The target was ribonuclease HI from Candidatus Omnitrophota, or possibly one domain of it, a member of an enzyme family that cleaves the RNA of RNA–DNA hybrids. The site was a largely helical surface, bordered by a strand, with hydrophobic side chains set among polar and charged ones.

Target sequence: MTIHAKKVFIFTDGGSRGNPGPSAIGVVLKDETGKVIDQVSQYIGSGTNNVAEYMAVVHGLISASNLGYKNISLFMDSQLIARHLEGSYKINDDTLKKYYGIIKALFKGFNSIEITEIPREQNKEADSLVNQALDSAMKNNVNFNPAHARAATRIIK

Starting binder, a 65-residue minibinder of three helices: EESSNREFVKIFIVILKGLDDGDLSKEAVKFFIELLEYFEKNGPPPLKEVFKEMKEILKEYLKNQ

Co-folded model of the target and the binder:
Amino acid sequence: MTIHAKKVFIFTDGGSRGNPGPSAIGVVLKDETGKVIDQVSQYIGSGTNNVAEYMAVVHGLISASNLGYKNISLFMDSQLIARHLEGSYKINDDTLKKYYGIIKALFKGFNSIEITEIPREQNKEADSLVNQALDSAMKNNVNFNPAHARAATRIIK
Amino acid sequence: EESSNREFVKIFIVILKGLDDGDLSKEAVKFFIELLEYFEKNGPPPLKEVFKEMKEILKEYLKNQ
Repeated sequence: MTIHAKKVFIFTDGGSRGNPGPSAIGVVLKDETGKVIDQVSQYIGSGTNNVAEYMAVVHGLISASNLGYKNISLFMDSQLIARHLEGSYKINDDTLKKYYGIIKALFKGFNSIEITEIPREQNKEADSLVNQALDSAMKNNVNFNPAHARAATRIIK
Repeated sequence: EESSNREFVKIFIVILKGLDDGDLSKEAVKFFIELLEYFEKNGPPPLKEVFKEMKEILKEYLKNQ
């Protein structure tokens, strides 16, 4: 009986400045009315675009699980990651296989997961959160406010 | 609790990132395996399969060292 099943809409983006380079994730969760019910904007250190995209999915699924959702509609602007998660493409990269394994383990906690590739223009909120995290990390490293520098150091360590 | 699950995500990121960079010592990896074994038994049930998967990833890493 799924008449009253809650569905969450998860928009994920990950990116780096350089490949590899400073990287971050952006995640937006929306309920069925389109209301934003959770967001993640997080610097994740040096890495690749693809690793960041996978980590954004991990974060989105954990957030959905925390909120009690069992039915997921997952949106991303990466064709490669979308095709990996759909099972359409074989994963040849050993690093990406690790993240894929974690995501498949997370899938076991949900009743349904729909995956949709969307144009970048439809993923602006998640993209903004990625840039926000990257910009914040760069400011803490270059233009130190002493309080911000101490906080960033504790977070990074 | 909900804040607990977010802290586990942070731990997962640290571990996976350290593996990618080659920055984790064998001692750190063994510590994380023990921590994951504890959380597999005592942590949030919805994350049990994730703890198992992370542990297996780390065990495979040790074999290749």

Nothing was measured at the bench; all structures and effects on binding were computed. Every mutation was in the binder, and the starting design served as the first lead.

The first variant combined Glu2 to Leu, Lys10 to Tyr and Glu53 to Phe, and the model suggested that it enhanced recognition of the target. On the first helix, Leu2 kept the backbone hydrogen bond to target Asn66. Lys10 had only grazed target Gln42, whereas Tyr10 lay against it and against Phe144, His148 and Ala149. On the third helix, Phe53 covered target Gly101 and Ile102 as the glutamate had, plausibly a better match for that nonpolar patch. The binder also shifted, so no single mutation could be credited. This variant became the current lead.

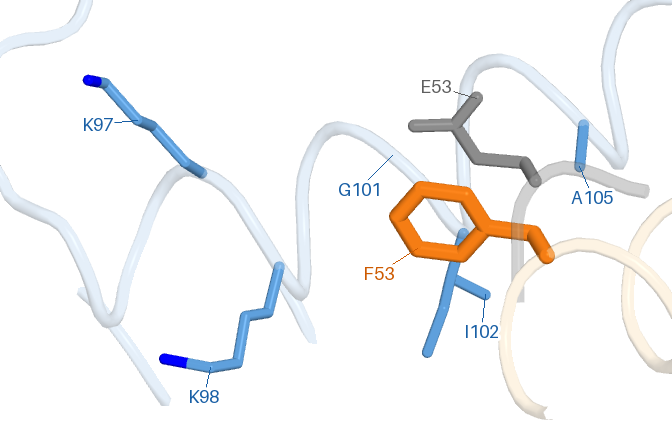
Glu53 to Phe near target Gly101 and Ile102, with the old side chain in gray, the new one in orange and target residues in blue. In every panel, a dashed line is a polar contact in that particular model; the text follows the consensus of the predictions, so the two can differ.

For Leu35 to Ile, Phe53 to Trp and Ile57 to Met together, the predicted binding verdict was a decline. Trp53 and Met57 both packed against target Lys98, but the middle helix lost its contact from position 35 to target Thr153, and binder Arg6 left target His59. The added bulk apparently did not offset the losses, and the lead was unchanged.

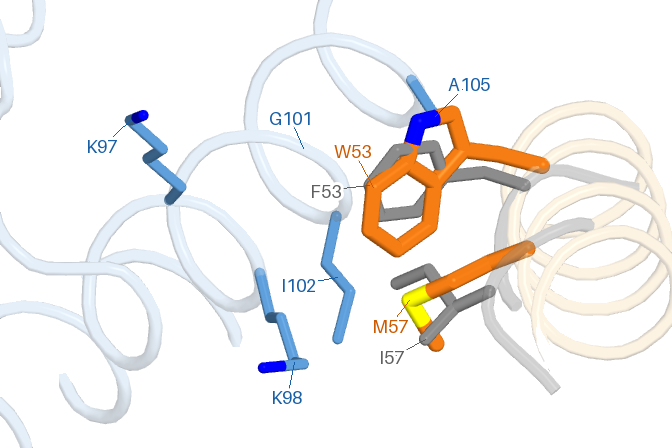
Phe53 to Trp and Ile57 to Met beside target Lys98, Gly101 and Ile102.

With Arg6 to Gln, Glu7 to Phe, Glu49 to Leu and Met54 to Phe in place, predicted binding fell sharply. The model could not place this variant reliably, and it was dropped. In the lead, Arg6 and Glu49 formed salt bridges with target Asp38 and Lys108, which neutral replacements could not supply. Met54 rested on target Ile102, where a rigid ring might have fitted poorly.

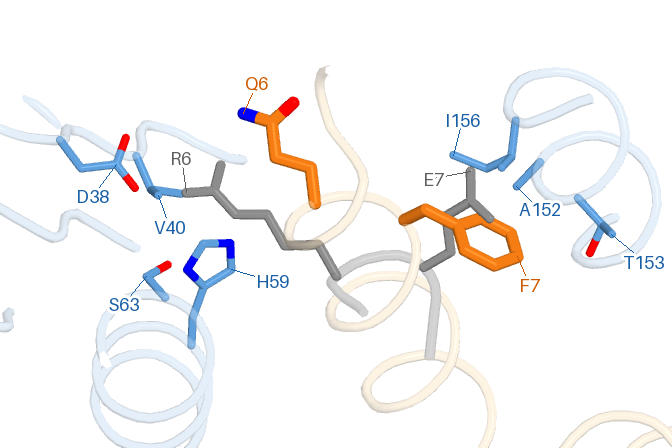
Arg6 to Gln and Glu7 to Phe, with target Asp38, His59 and Ser63.

The model suggested that Leu16 to Val, alone, strengthened recognition. In the first helix, leucine had touched target Lys98, Tyr99 and Ile102; valine kept only the first two. A shorter side chain may have let the helix settle more comfortably, though the contacts did not establish this. Val16 joined the lead.

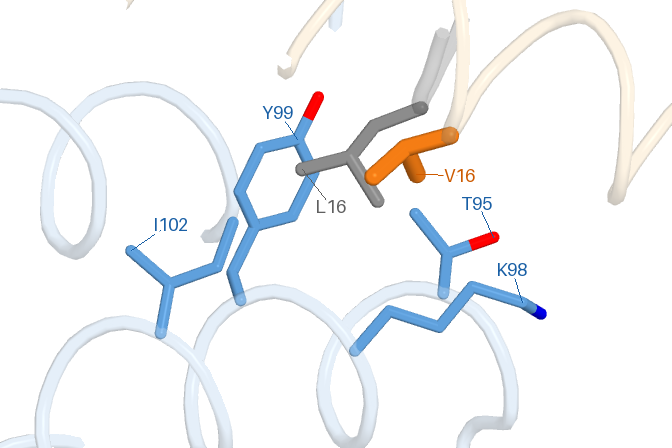
Leu16 to Val among target Lys98, Tyr99 and Ile102.

For Arg6 to Thr, Asp20 to Tyr, Leu47 to Met and Val50 to Met, the computed verdict was much worse binding. No dependable complex emerged, and the lead stood. Asp20 had made a hydrogen bond to target Thr95 and a salt bridge to Lys98, so this variant removed two charged partners, counting Arg6. It also altered the hydrophobic packing of Leu47 on target Ile62 and of Val50 on Ile102, Ala105 and Leu106.

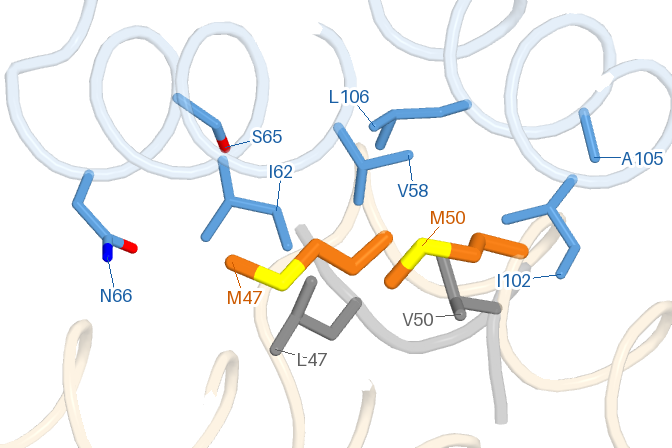
Val50 to Met and Leu47 to Met near target Ile62, Ile102 and Leu106.

With Phe32 to Tyr in place, predicted binding rose. Neither residue at this middle-helix position made lasting contact with the target, so the interface offered no explanation. Tyr32 was carried forward.

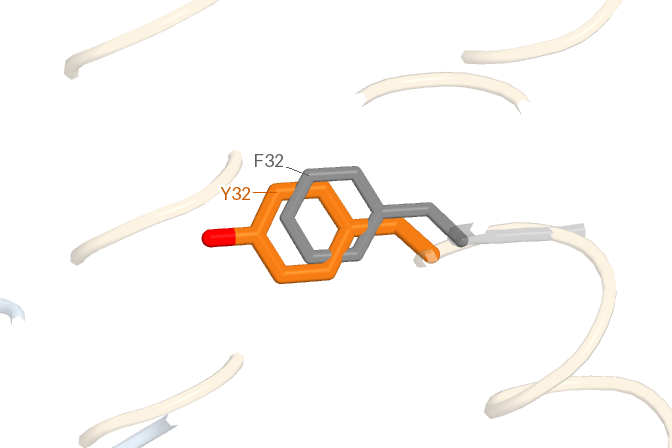
Phe32 to Tyr, with no target residue near enough to draw.

The model suggested that Tyr10 to Trp, Val14 to Ala, Leu35 to Ile and Phe53 to Gly together severely hindered recognition. The binding arrangement became uncertain, and the variant was discarded. Tyr10 had leaned on target Phe144, while Val14 and Leu35 had made little or no contact. Glycine removed the ring covering target Gly101 and Ile102 and tends to destabilize helices, making it a plausible but unproven culprit.

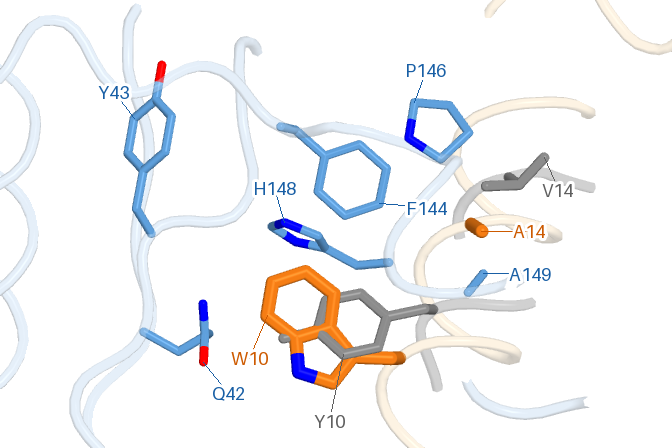
Tyr10 to Trp and Val14 to Ala near target Gln42 and Phe144.

For Glu1 to Asn, Arg6 to Lys, Pro46 to Ala and Val50 to Leu, the predicted verdict was a large loss of binding. Asn1 and Ala46 only brushed the target, and Lys6 retained neither of arginine's links to target Asp38 and Ser63. Leu50 kept target Leu106 but exchanged Ile102 and Ala105 for Ile62. As the binder moved, Val16 and Leu19 left target Lys98, and Asp20 lost its hydrogen bond to Thr95. The larger residue at 50 may have displaced the binder. The lead was retained.

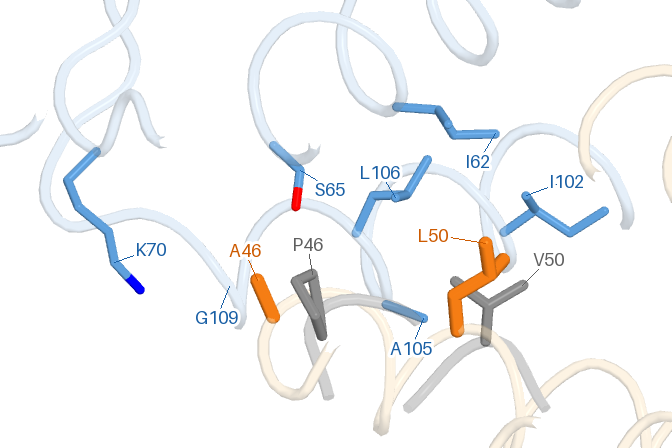
Val50 to Leu and Pro46 to Ala, with target Ile62, Ser65, Ile102 and Leu106.

With Val16 to Phe, Asp20 to Gln, Val50 to Trp and Phe53 to Tyr in place, computed binding dropped steeply. The model found no trustworthy placement, and none of the four was kept. Large rings at 16 and 50 probably crowded the target helix bearing Lys98 and Ile102, while Gln20 lacked the charge to pair with that lysine.

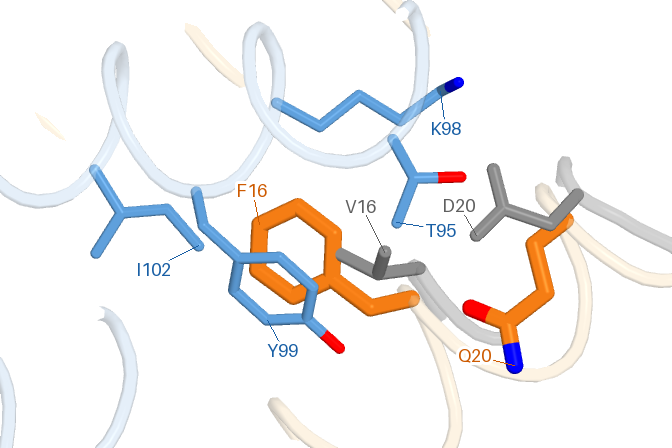
Asp20 to Gln and Val16 to Phe, overlaid on the earlier design's pose, near target Thr95, Lys98 and Tyr99.

The model suggested that Arg6 to Lys, Tyr10 to Ile, Lys17 to Asp and Pro46 to Ala together enhanced recognition. The binder shifted, and its first helix engaged the target's strand. Lys6 packed against Gln42 with a backbone hydrogen bond, in place of the links to Asp38 and Ser63, and Ile10 traded Phe144 for Ile44. Binder Ile13 gained target Ile44 and Tyr99, while Asp17 and Ala46 stayed peripheral. Lys6 and Ala46 had also appeared in a much poorer variant, so their value evidently depended on context. All four entered the current lead.

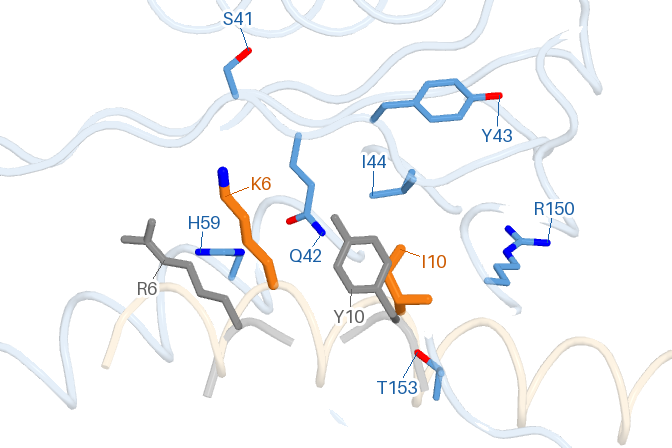
Arg6 to Lys and Tyr10 to Ile beside target Gln42, Tyr43 and Ile44.

For Phe53 to Ala alone, the predicted verdict was far weaker binding. No reliable complex remained. Alanine suits helices, so the likely cause was the loss of the ring over target Gly101 and Ile102, where glycine's lack of a side chain leaves room for a broad partner. Phe53 stayed.

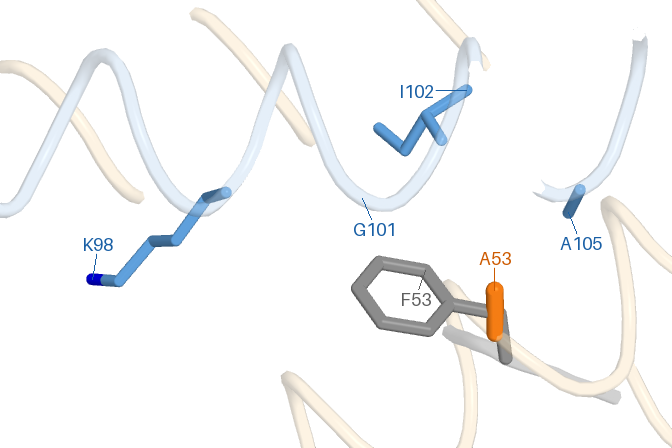
Phe53 to Ala opposite target Gly101 and Ile102.

With Ile10 to Lys in place, restoring the original residue, predicted binding fell heavily. Isoleucine had nestled against target Ile44, whereas lysine scarcely reached Gln42. The binder moved, and its Ile13 lost target Tyr99. A hydrophobic contact here seemed to hold the first helix in position, and Ile10 was retained.

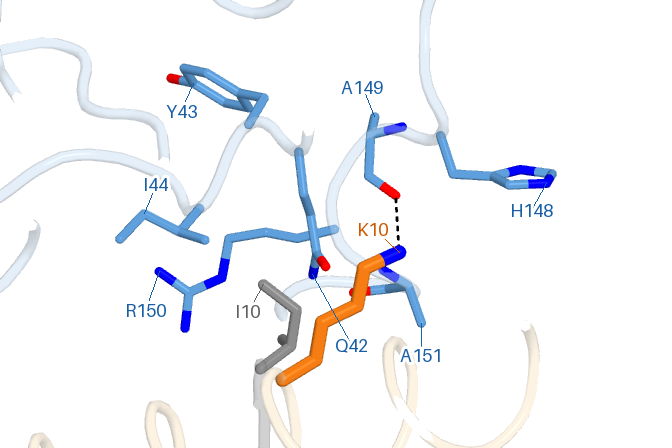
Ile10 to Lys near target Gln42 and Ile44.

The model suggested that Val14 to Thr had little effect on recognition. Valine had no persistent partner, and the similarly sized threonine picked up target Arg150 without evident benefit. The lead kept Val14.

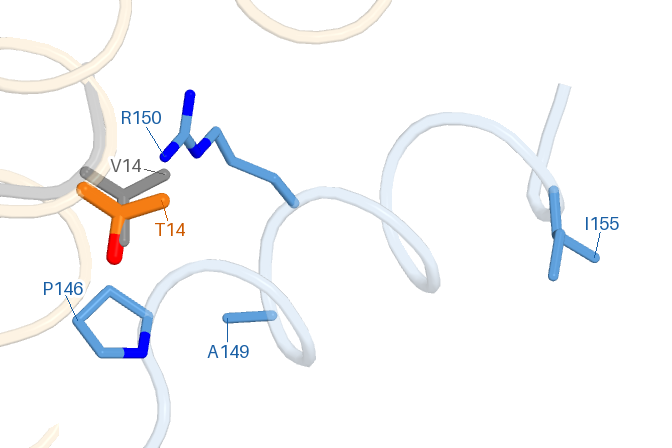
Val14 to Thr near target Ala149 and Arg150.

For Phe53 to Met, the computed verdict was greatly weakened binding. As with alanine, the model could not settle on a complex. Methionine is hydrophobic but narrow and flexible, which suggested that the flat shape of phenylalanine mattered over target Gly101 and Ile102. The mutation was rejected.

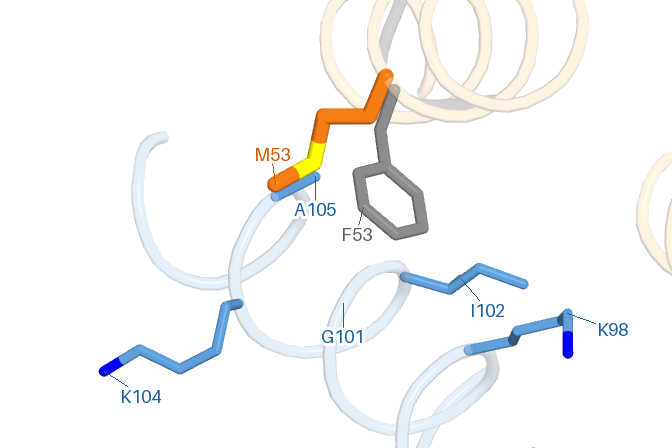
Phe53 to Met, overlaid on the earlier design's pose, opposite target Gly101 and Ile102.

With Phe12 to Ile in place, predicted binding stayed about level. This first-helix position switched from target Ile102 to Met55, and binder Ile13 lost target Tyr99. One hydrophobic contact apparently substituted for another, and the lead kept Phe12.

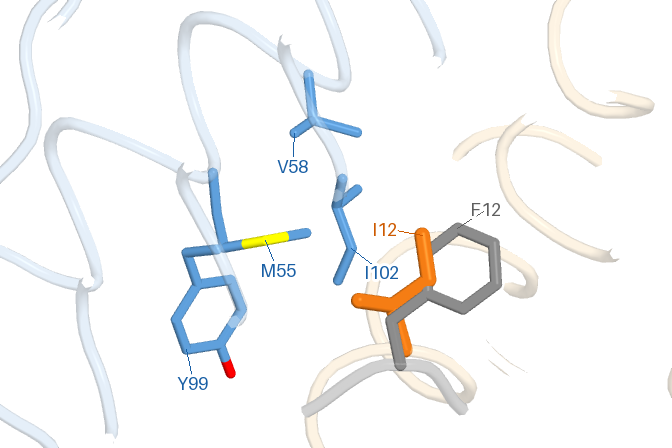
Phe12 to Ile among target Met55, Tyr99 and Ile102.

The model suggested that Phe31 to Met left recognition essentially unchanged. Both side chains reached from the middle helix to target Ile156, so this contact did not appear to need a ring. Phe31 remained.

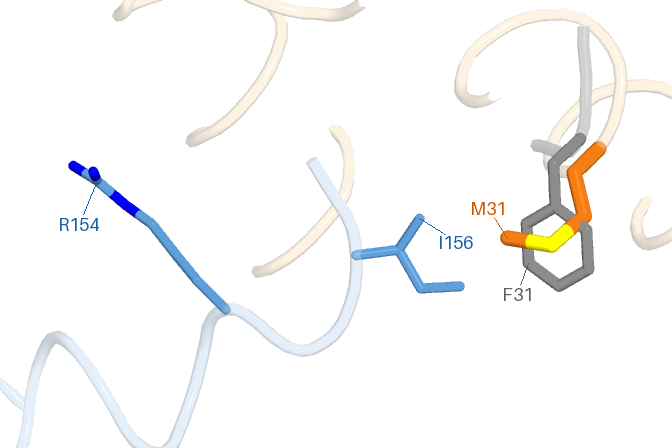
Phe31 to Met beside target Arg154 and Ile156.

For Leu2 to Phe, the predicted binding verdict was steady. By now Leu2, near the binder's N terminus, had no regular target contact, and phenylalanine only skimmed target Ile156. It was not adopted.

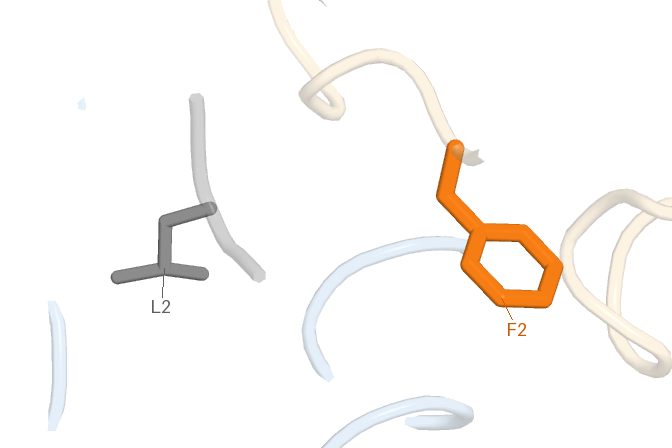
Leu2 to Phe, with the old binder overlaid on the new pose and no target residue near enough to draw.

The best design overall was the lead from the tenth variant, carrying Leu2, Lys6, Ile10, Val16, Asp17, Tyr32, Ala46 and Phe53. It was predicted to bind far better than the starting design, with a confidently modelled interface.

Final binder: ELSSNKEFVIIFIVIVDGLDDGDLSKEAVKFYIELLEYFEKNGPPALKEVFKFMKEILKEYLKNQ

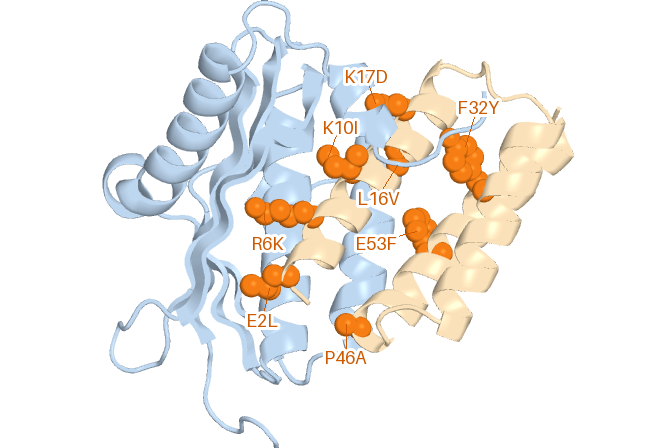
The whole final complex, with the target in pale blue, the binder in pale orange and side chains that differ from the start as orange spheres.

For this target, the predictions favored a hydrophobic face built from the binder's first and third helices. The clearest preferences, each tested singly, were phenylalanine at 53 over target Gly101 and Ile102, isoleucine at 10 against Ile44, and a compact valine at 16 against Lys98 and Tyr99. Binder Val9 and Ile13 covered target Met55, Leu47 met Ile62, and Phe12, Val50 and Met54 gathered around Ile102. Tyrosine was preferred at 32 for reasons the contacts did not reveal, while positions 2, 14 and 31 tolerated the alternatives tried.

Around that core, the favored design paired binder Asp20 with target Thr95 and Lys98, Glu49 with Lys108, Asn5 with Asn66 and Lys6 with Gln42. The predictions argued against alanine or methionine at 53 and lysine at 10. Enlarging Val50 or removing the charge at 20 or 49 also looked unfavorable, although those changes were tested only alongside others.